# Shaping a nanobody against a SnoaL-like domain-containing protein

An arginine ends the target chain shown here, its long side chain tipped with a positive charge. It belongs to a site on a SnoaL-like domain-containing protein where helices, strands and loops bring together hydrophobic and charged residues.

Target sequence: MPDRDIVEAFAKRLENGDFVGAIEQFYMPDAATYENNAAPTVGRDKLADKERGVLAAFKQVTAVRLGSSLIDGDIVASRWKFSFTNAEGVTRTLEEVAWQTWRGNEIIEERFFYDPKQLGR

The binder is a nanobody of 118 residues, with three variable loops called CDR1, CDR2 and CDR3.

Starting sequence: EVQLLESGGGEVQPGGSLRLSCAASGFTLVFPYLHWYRQAPGKQREWVSTINMFGYTEYAESVKGRFTISRDNAKNTLYLQMSSLRAEDTAVYYCARDDDEDDDLLVWGQGTLVTVKP

Modelled complex:
Amino acid sequence: MPDRDIVEAFAKRLENGDFVGAIEQFYMPDAATYENNAAPTVGRDKLADKERGVLAAFKQVTAVRLGSSLIDGDIVASRWKFSFTNAEGVTRTLEEVAWQTWRGNEIIEERFFYDPKQLGR
Amino acid sequence: EVQLLESGGGEVQPGGSLRLSCAASGFTLVFPYLHWYRQAPGKQREWVSTINMFGYTEYAESVKGRFTISRDNAKNTLYLQMSSLRAEDTAVYYCARDDDEDDDLLVWGQGTLVTVKP
């Protein structure tokens, strides 16, 4: 069961824009993430590399947590709004739920749930 | 202007495999959505698969379990791994991205021909 102050520190890291640092500090080495029902990305190093690729492609990426995180045992659920601004200054937004399984104070599994059309379809 | 260029098409026996690639020029191939479409002779162009910038994937029912879409941001490349190919998979395959100004419109590549022998 994660400590609430650790869950809050994780959220603050994302809101400060340090997405790679959050992966490196709060995820287990064998952590897996899922985008909706897609096959997972497995391994903290792969997660960090994927995130670096996204951040390199955009002029700016920001995150805002929408409301408080819900904690029930090892499960943490949070609602997020991300904004992605490309090199031409066009901003697109994504609202999603991050459903996480924690092991102690680290994330072992995370599934993102969102309507895929928000990114421009 | 970003141009999309498909490669990897060819002739294959039924049950065979091919890997298609799509390279972008001009900009990094990190769009919210990238797509594969195909057009068989005498048919309308049909959607095959989509991947978003985070790796979320969707597939047409006719290709689920046989085709895998993927992307490699370091190589600025989109892929379609095709396996268990059938005669009905014969088509020109196109990669596509959303238009910069109107995300209801697609920007198409040149296409690459896949022929599965009967």
């Amino acid at each position: 069961m994660p400590d609430r102050d650790i869950v809050e520190a994780f959220a603050k890291r994302l809101e400060n824009g340090d997405f790679v640092g959050a992966i490196e500090q709060f995820y287990m080495p064998d952590a897996a993430t899922y985008e909706n029902n897609a096959a997972p990305t497995v391994g903290r190093d792969k997660l960090a590399d994927k995130e670096r690729g996204v951040l390199a492609a955009f002029k700016q990426v920001t995150a805002v947590r929408l409301g408080s995180s819900l904690i029930d045992g090892d499960i943490v659920a949070s609602r997020w709004k991300f904004s992605f601004t490309n090199a031409e200054g066009v901003t697109r937004t994504l609202e999603e739920v991050a459903w996480q399984t924690w092991r102690g104070n680290e994330i072992i599994e995370e599934r993102f749930f969102y309507d895929p059309k928000q990114l421009g379809r | 202007e970003v141009q999309l260029l498909e490669s990897g098409g060819g002739e294959v026996q039924p049950g065979g495999s091919l890997r298609l690639s799509c390279a972008a020029s001009g900009f990094t191939l990190v769009f919210p959505y990238l797509h594969w479409y195909r057009q068989a002779p005498g048919k309308q162009r049909e959607w095959v698969s989509t991947i978003n910038m985070f790796g979320y994937t969707e597939y047409a029912e006719s290709v689920k379990g046989r085709f895998t879409i993927s992307r490699d941001n370091a190589k600025n490349t989109l892929y379609l791994q095709m396996s268990s190919l059938r005669a009905e998979d014969t088509a020109v395959y196109y990669c596509a991205r959303d238009d910069d100004e109107d995300d209801d419109l697609l920007v198409w590549g040149q296409g690459t021909l896949v022929t599965v022998k009967p």

All structures and binding outcomes here are computed predictions, not measurements. Residues are numbered sequentially along each chain, not by an antibody scheme. Each candidate changes the binder of the best design so far and is compared with it, beginning with the starting design, which has no reliably predicted placement on the target.

## Phe54Leu and Tyr56Asn

How do Phe54Leu and Tyr56Asn alter the way the binder recognises the target?

Prediction: Recognition improves greatly. The nanobody now takes a defined position, with CDR2's Leu54 against the target's hydrophobic Phe84 and Leu119. Nearby, binder Asn56 rests against target Glu35 and hydrogen-bonds to target Lys50. Smaller side chains may fit where the aromatic rings could not, though neither change is tested alone. Both are carried forward.

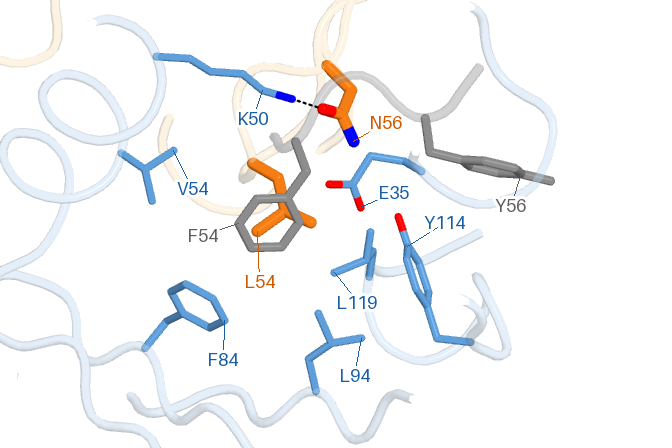
Phe54Leu and Tyr56Asn, with old side chains gray and new ones orange, beside target residues in blue, including Glu35, Lys50, Phe84 and Leu119. Here and below, any dashes link polar atoms that lie close in one sampled model; a bond that most other predictions lack is treated as absent in the text.

## His35Trp and Met53Lys

Where does the candidate with His35Trp and Met53Lys stand relative to the best design so far?

Prediction: Far behind, with no dependable placement. Before the changes, CDR1's His35 hydrogen-bonds to target Arg121, and CDR2's Met53 nestles among target Phe58, Phe84, Arg92 and Leu119. Lysine would bring a positive charge into mostly oily surroundings beside an arginine, a plausible cause, although the bulky tryptophan may contribute. Neither is kept.

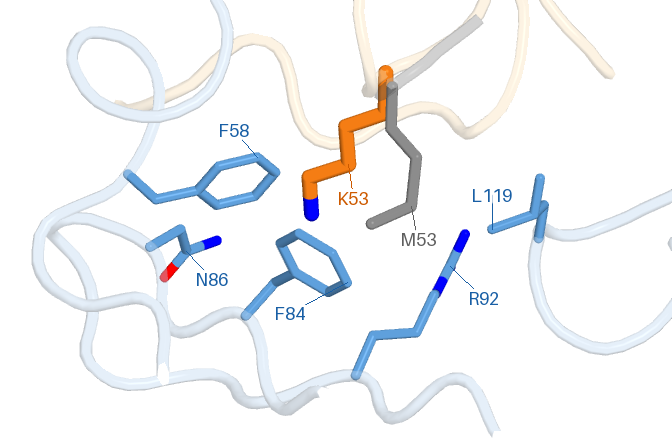
Met53Lys, laid onto the earlier design's pose, with target Phe58, Phe84, Arg92 and Leu119.

## Phe31Ile and Leu54Phe

Is the nanobody a worse binder after Phe31Ile and Leu54Phe?

Prediction: Yes, much worse, and its position becomes uncertain. CDR1's Phe31 had lain against target Phe58, Asn86, Val90 and Arg92, a surface that isoleucine may cover poorly. Binder position 54 also regains its original ring where leucine had fitted against target Phe84 and Leu119. Either change could be responsible, and both are dropped.

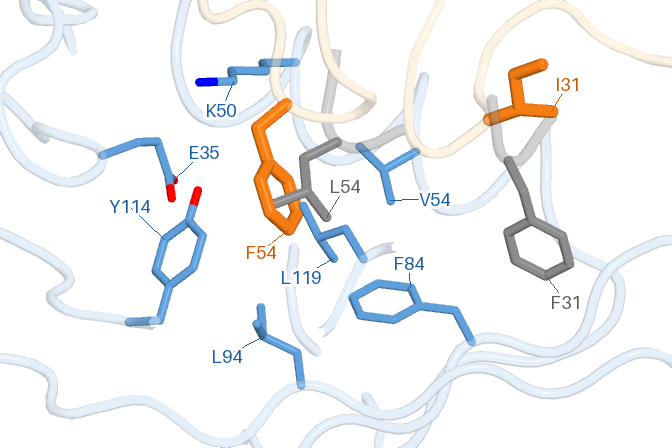
Leu54Phe and Phe31Ile, with target residues including Val54, Phe84, Leu94 and Leu119.

## Phe31Trp and Asn56Ser

Is the candidate with Phe31Trp and Asn56Ser a stronger binder?

Prediction: No, it is weaker. The binder's Trp31 reaches target Phe84 and Thr91 but gives up Val90. Its Ser56 preserves the hydrogen bond to target Lys50 while losing touch with Glu35. A backbone hydrogen bond between binder Asp103 and target Arg121 also disappears. The wider ring's new contacts apparently fail to offset these losses, and the changes are discarded.

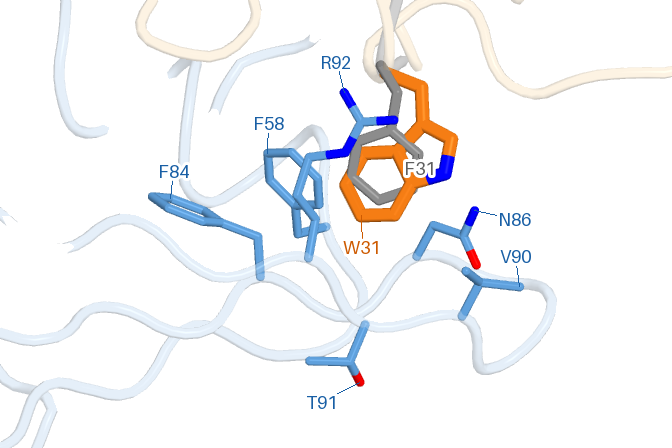
Phe31Trp among target Phe58, Phe84, Asn86, Val90, Thr91 and Arg92.

## Tyr33Leu and Gly55Leu

How do Tyr33Leu and Gly55Leu change affinity for the target?

Prediction: They probably raise it. In CDR2, Gly55 only grazes target Lys50, whereas leucine lies along the target helix at Lys50, Gly53 and Val54, plausibly burying more nonpolar surface. In CDR1, Leu33 stays against target Arg121 and trades Leu119 for Gly120. Binder Phe31 also gains a backbone hydrogen bond to target Arg92. Both changes enter the best design so far.

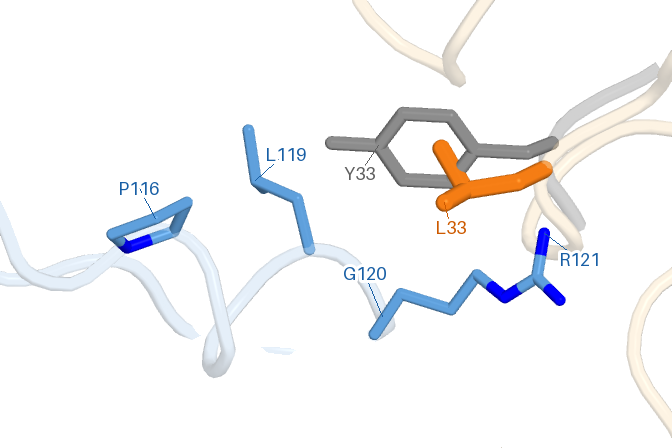
Tyr33Leu beside target Pro116, Leu119, Gly120 and Arg121.

## Val30Met and Leu106Asp

Do Val30Met and Leu106Asp make the nanobody bind better?

Prediction: No, it binds worse. CDR1's Met30 keeps valine's contact with target Phe58 and adds Asn86, while binder Asp100 gains a salt bridge to target Arg92. Position 106, in CDR3, makes no lasting target contact in either form. These contacts do not explain the decline, and neither change is retained.

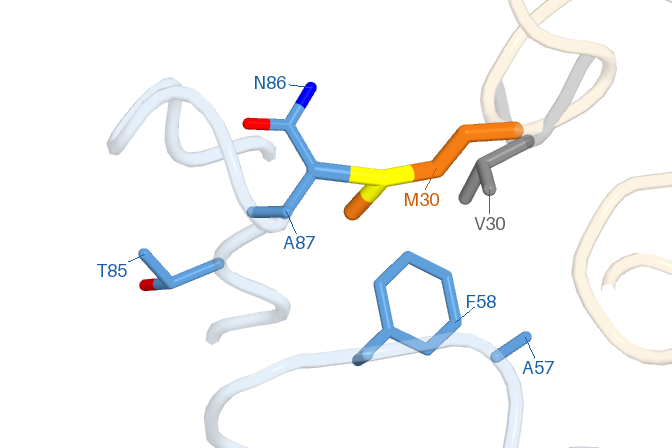
Val30Met near target Ala57, Phe58 and Asn86.

## Leu33Glu and Asp98Thr

What do Leu33Glu and Asp98Thr do to recognition of the target?

Prediction: Recognition is about unchanged. Binder Glu33 loses leucine's contact with target Gly120 but forms a backbone-to-backbone hydrogen bond with Arg121. In CDR3, Thr98 replaces aspartate's salt bridge to that arginine with a hydrogen bond to its backbone. Gains and losses may cancel, and the best design so far stands.

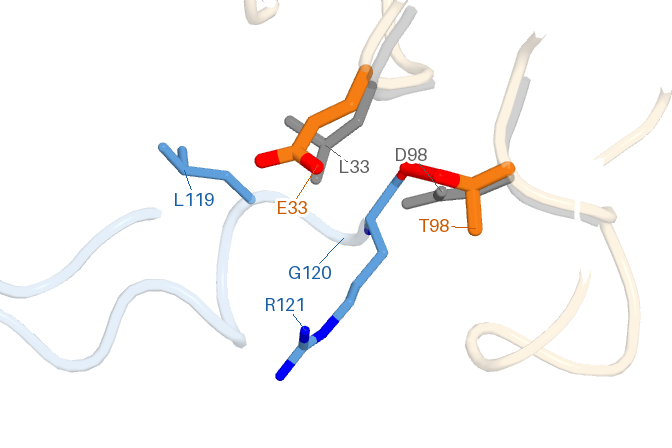
Leu33Glu and Asp98Thr with target Leu119, Gly120 and Arg121.

## Leu33Glu and Leu55Gly

Where do Leu33Glu and Leu55Gly leave the binder relative to the best design so far?

Prediction: Behind it. Without a side chain, binder position 55 merely brushes target Lys50 and Val54. Binder Glu33 touches target Arg121 but not Gly120, and binder Phe31 loses its backbone hydrogen bond to target Arg92. Because the glutamate is tolerated in the previous candidate, removing Leu55 seems the likelier cause, though the partner changes differ. Both leucines stay.

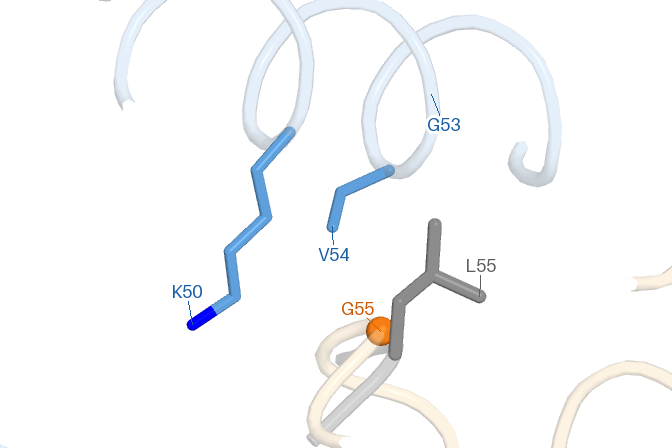
Leu55Gly facing target Lys50, Gly53 and Val54.

## Asp98Tyr and Asp103Asn

Does the nanobody bind worse after Asp98Tyr and Asp103Asn?

Prediction: No, it binds about the same. CDR3 rearranges its hold on target Arg121. Binder Tyr98 offers a hydrogen bond in place of a salt bridge, and binder Asn103 makes fuller contact and a backbone hydrogen bond. The binder's Asp104 now forms a salt bridge to the arginine, which may compensate for the lost one. The changes are not adopted.

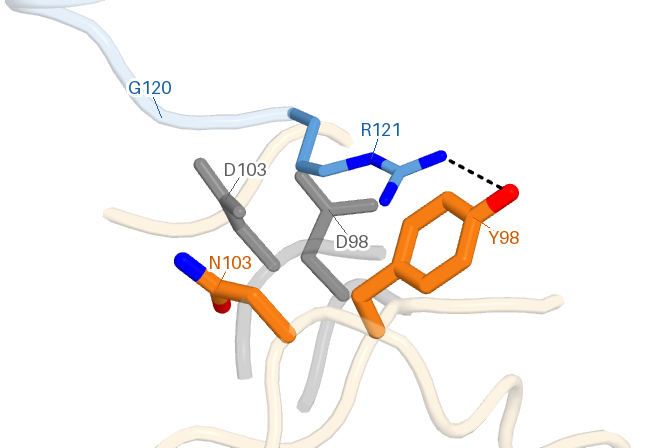
Asp98Tyr and Asp103Asn beside target Gly120 and Arg121.

## Thr28Asn and Leu54Tyr

Do Thr28Asn and Leu54Tyr give a stronger binder?

Prediction: No, a far weaker one that cannot be placed reliably. CDR1's Thr28 had hydrogen-bonded to target Glu88, and binder Leu54 had met target Phe84 and Leu119. As with phenylalanine, a ring at binder position 54 accompanies an uncertain complex. This suggests limited room, though Thr28Asn may also matter. Both changes are dropped.

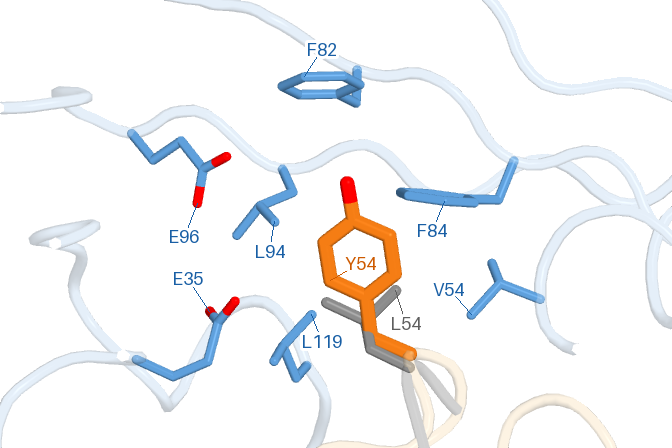
Leu54Tyr among target residues including Phe82, Phe84, Leu94 and Leu119.

## Val30Tyr and Asn52Ser

What happens to affinity with Val30Tyr and Asn52Ser?

Prediction: It probably falls. Binder Tyr30 reaches target Asn86 as well as Phe58, just as methionine did, while CDR2's Ser52 loses asparagine's faint touch on target Leu119. Extra bulk at binder position 30 may be unhelpful, but the contacts offer no clear cause. Neither change is kept.

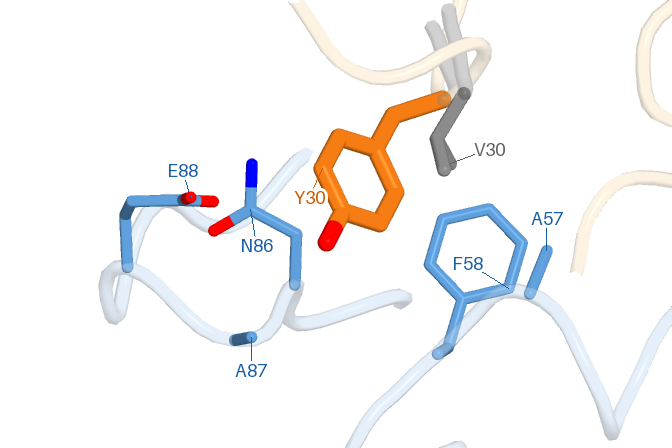
Val30Tyr near target Ala57, Phe58, Asn86 and Glu88.

## His35Asp and Asn52Ile

Does binding go up with His35Asp and Asn52Ile?

Prediction: No, it drops sharply, and no convincing complex emerges. In the best design so far, binder His35 no longer has a persistent target contact, and binder Asn52 only skims target Leu119, so lost contacts explain little. The changes might instead disturb the shape of the binding loops. Both are set aside.

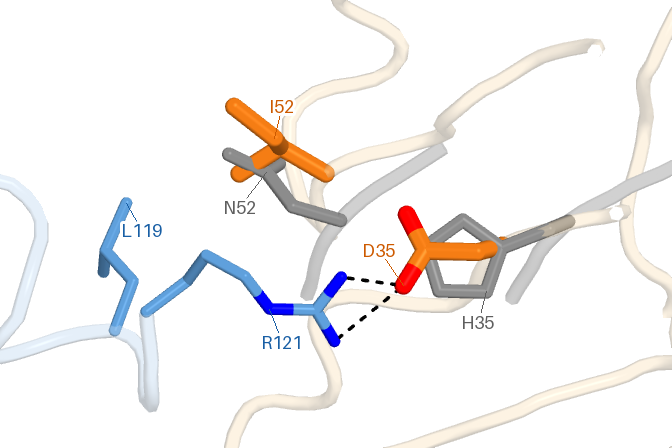
His35Asp and Asn52Ile with target Leu119 and Arg121.

## Met53Leu and Asp103Glu

How is recognition affected by Met53Leu and Asp103Glu?

Prediction: Recognition worsens. Binder Leu53 still meets target Phe58, Phe84 and Leu119 but misses Arg92, and binder Glu103 grazes target Arg121 without reaching Gly120. Binder Asn56 gains a hydrogen bond to target Glu35. Leucine's shape may suit this patch less well than methionine's, but the effects of the two changes cannot be separated. Neither goes forward.

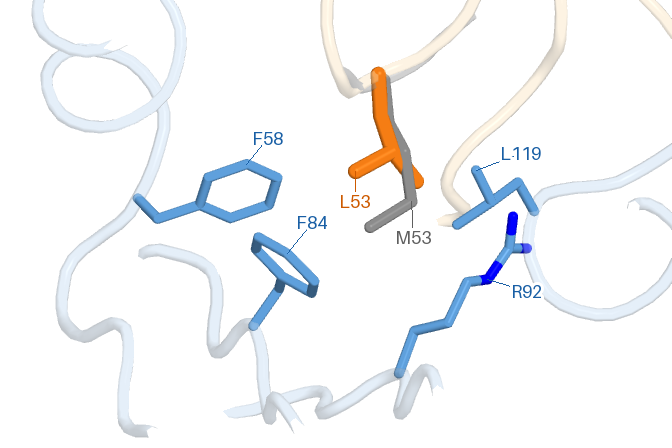
Met53Leu among target Phe58, Phe84, Arg92 and Leu119.

## Leu33Phe and Asp103Ser

How does the candidate with Leu33Phe and Asp103Ser compare with the best design so far?

Prediction: It falls behind. Binder Phe33 leans on target Leu119 and Arg121, as the original tyrosine did, and binder Ser103 makes only glancing contact with that arginine. The backbone hydrogen bond from binder Phe31 to target Arg92 is lost, although this need not be the cause. The changes are discarded.

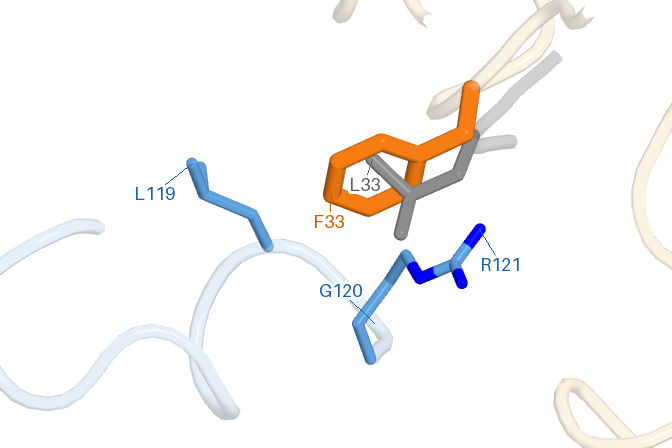
Leu33Phe beside target Leu119, Gly120 and Arg121.

## Leu33Tyr and Met53Phe

Is binding poorer after Leu33Tyr and Met53Phe?

Prediction: No, it is about the same. Binder Tyr33 returns to target Leu119 and Arg121, while binder Phe53 meets target Phe58, Phe84 and Leu119 but not Arg92. Binder Phe31 again loses its backbone hydrogen bond, so that bond appears dispensable here, perhaps because contact between aromatic rings compensates. The best design so far is unchanged.

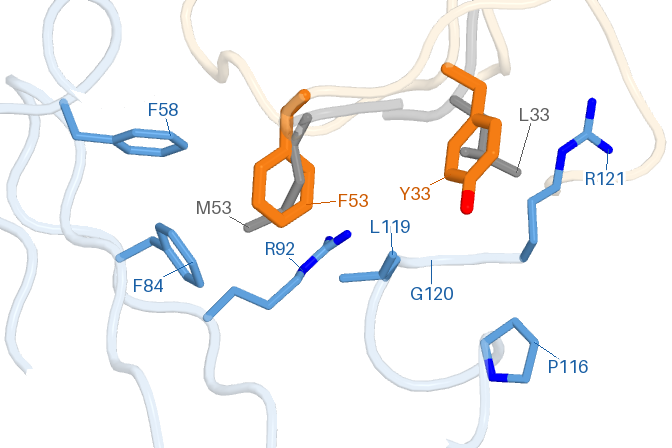
Met53Phe and Leu33Tyr with target residues including Phe58, Phe84, Leu119 and Arg121.

## Pro32Ala and Asn52Asp

Is the nanobody a stronger binder with Pro32Ala and Asn52Asp?

Prediction: Yes, stronger. Where binder Asn52 only brushed target Leu119, Asp52 sits against target Arg121 and forms a salt bridge with it. CDR1 position 32 has no stable target contact before or after, and binder Met53 loses its contact with target Arg92. The new charge pair is a plausible explanation, though removing proline could also relax the loop. Both changes are kept.

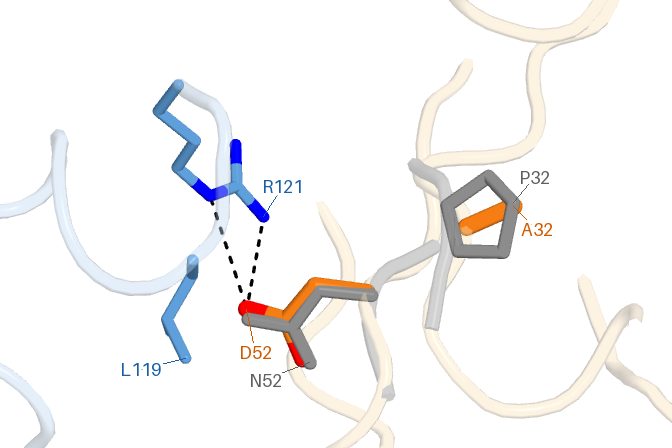
Asn52Asp and Pro32Ala with target Leu119 and Arg121.

## The resulting design

This last candidate is the best overall, with a confidently modelled interface and far better predicted binding than the start. It carries Pro32Ala, Tyr33Leu, Asn52Asp, Phe54Leu, Gly55Leu and Tyr56Asn.

Final sequence: EVQLLESGGGEVQPGGSLRLSCAASGFTLVFALLHWYRQAPGKQREWVSTIDMLLNTEYAESVKGRFTISRDNAKNTLYLQMSSLRAEDTAVYYCARDDDEDDDLLVWGQGTLVTVKP

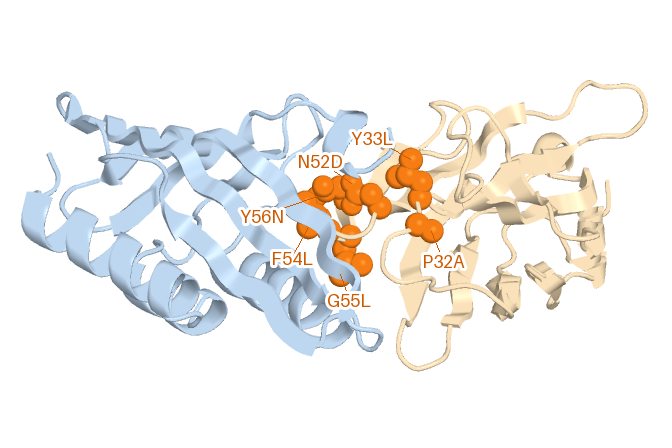
The whole final complex, with the target pale blue, the binder pale orange and side chains that differ from the start as orange spheres.

## What does this target want from a binder?

The predictions favor a hydrophobic centre with polar partners around it, although paired changes make each position's preference an inference. In the centre, the binder's Phe31, Met53 and Leu54 together cover target Phe58, Phe84 and Leu119. The favored binder side chains are phenylalanine at 31, methionine or possibly phenylalanine at 53, and leucine at 54, flanked by a small valine at 30 and a leucine at 55 against the target helix.

Around that centre, the predictions favor a polar Asn56 facing target Glu35 and Lys50, and acidic partners for target Arg121, supplied in the final binder by Asp52 and Glu58. Binder Leu33 lies against the same arginine, though its position tolerates other side chains in some combinations.

The predictions argue most strongly against an aromatic ring at binder position 54, and against the pairs His35Trp with Met53Lys and His35Asp with Asn52Ile. They also discourage enlarging binder position 30 or returning position 55 to glycine.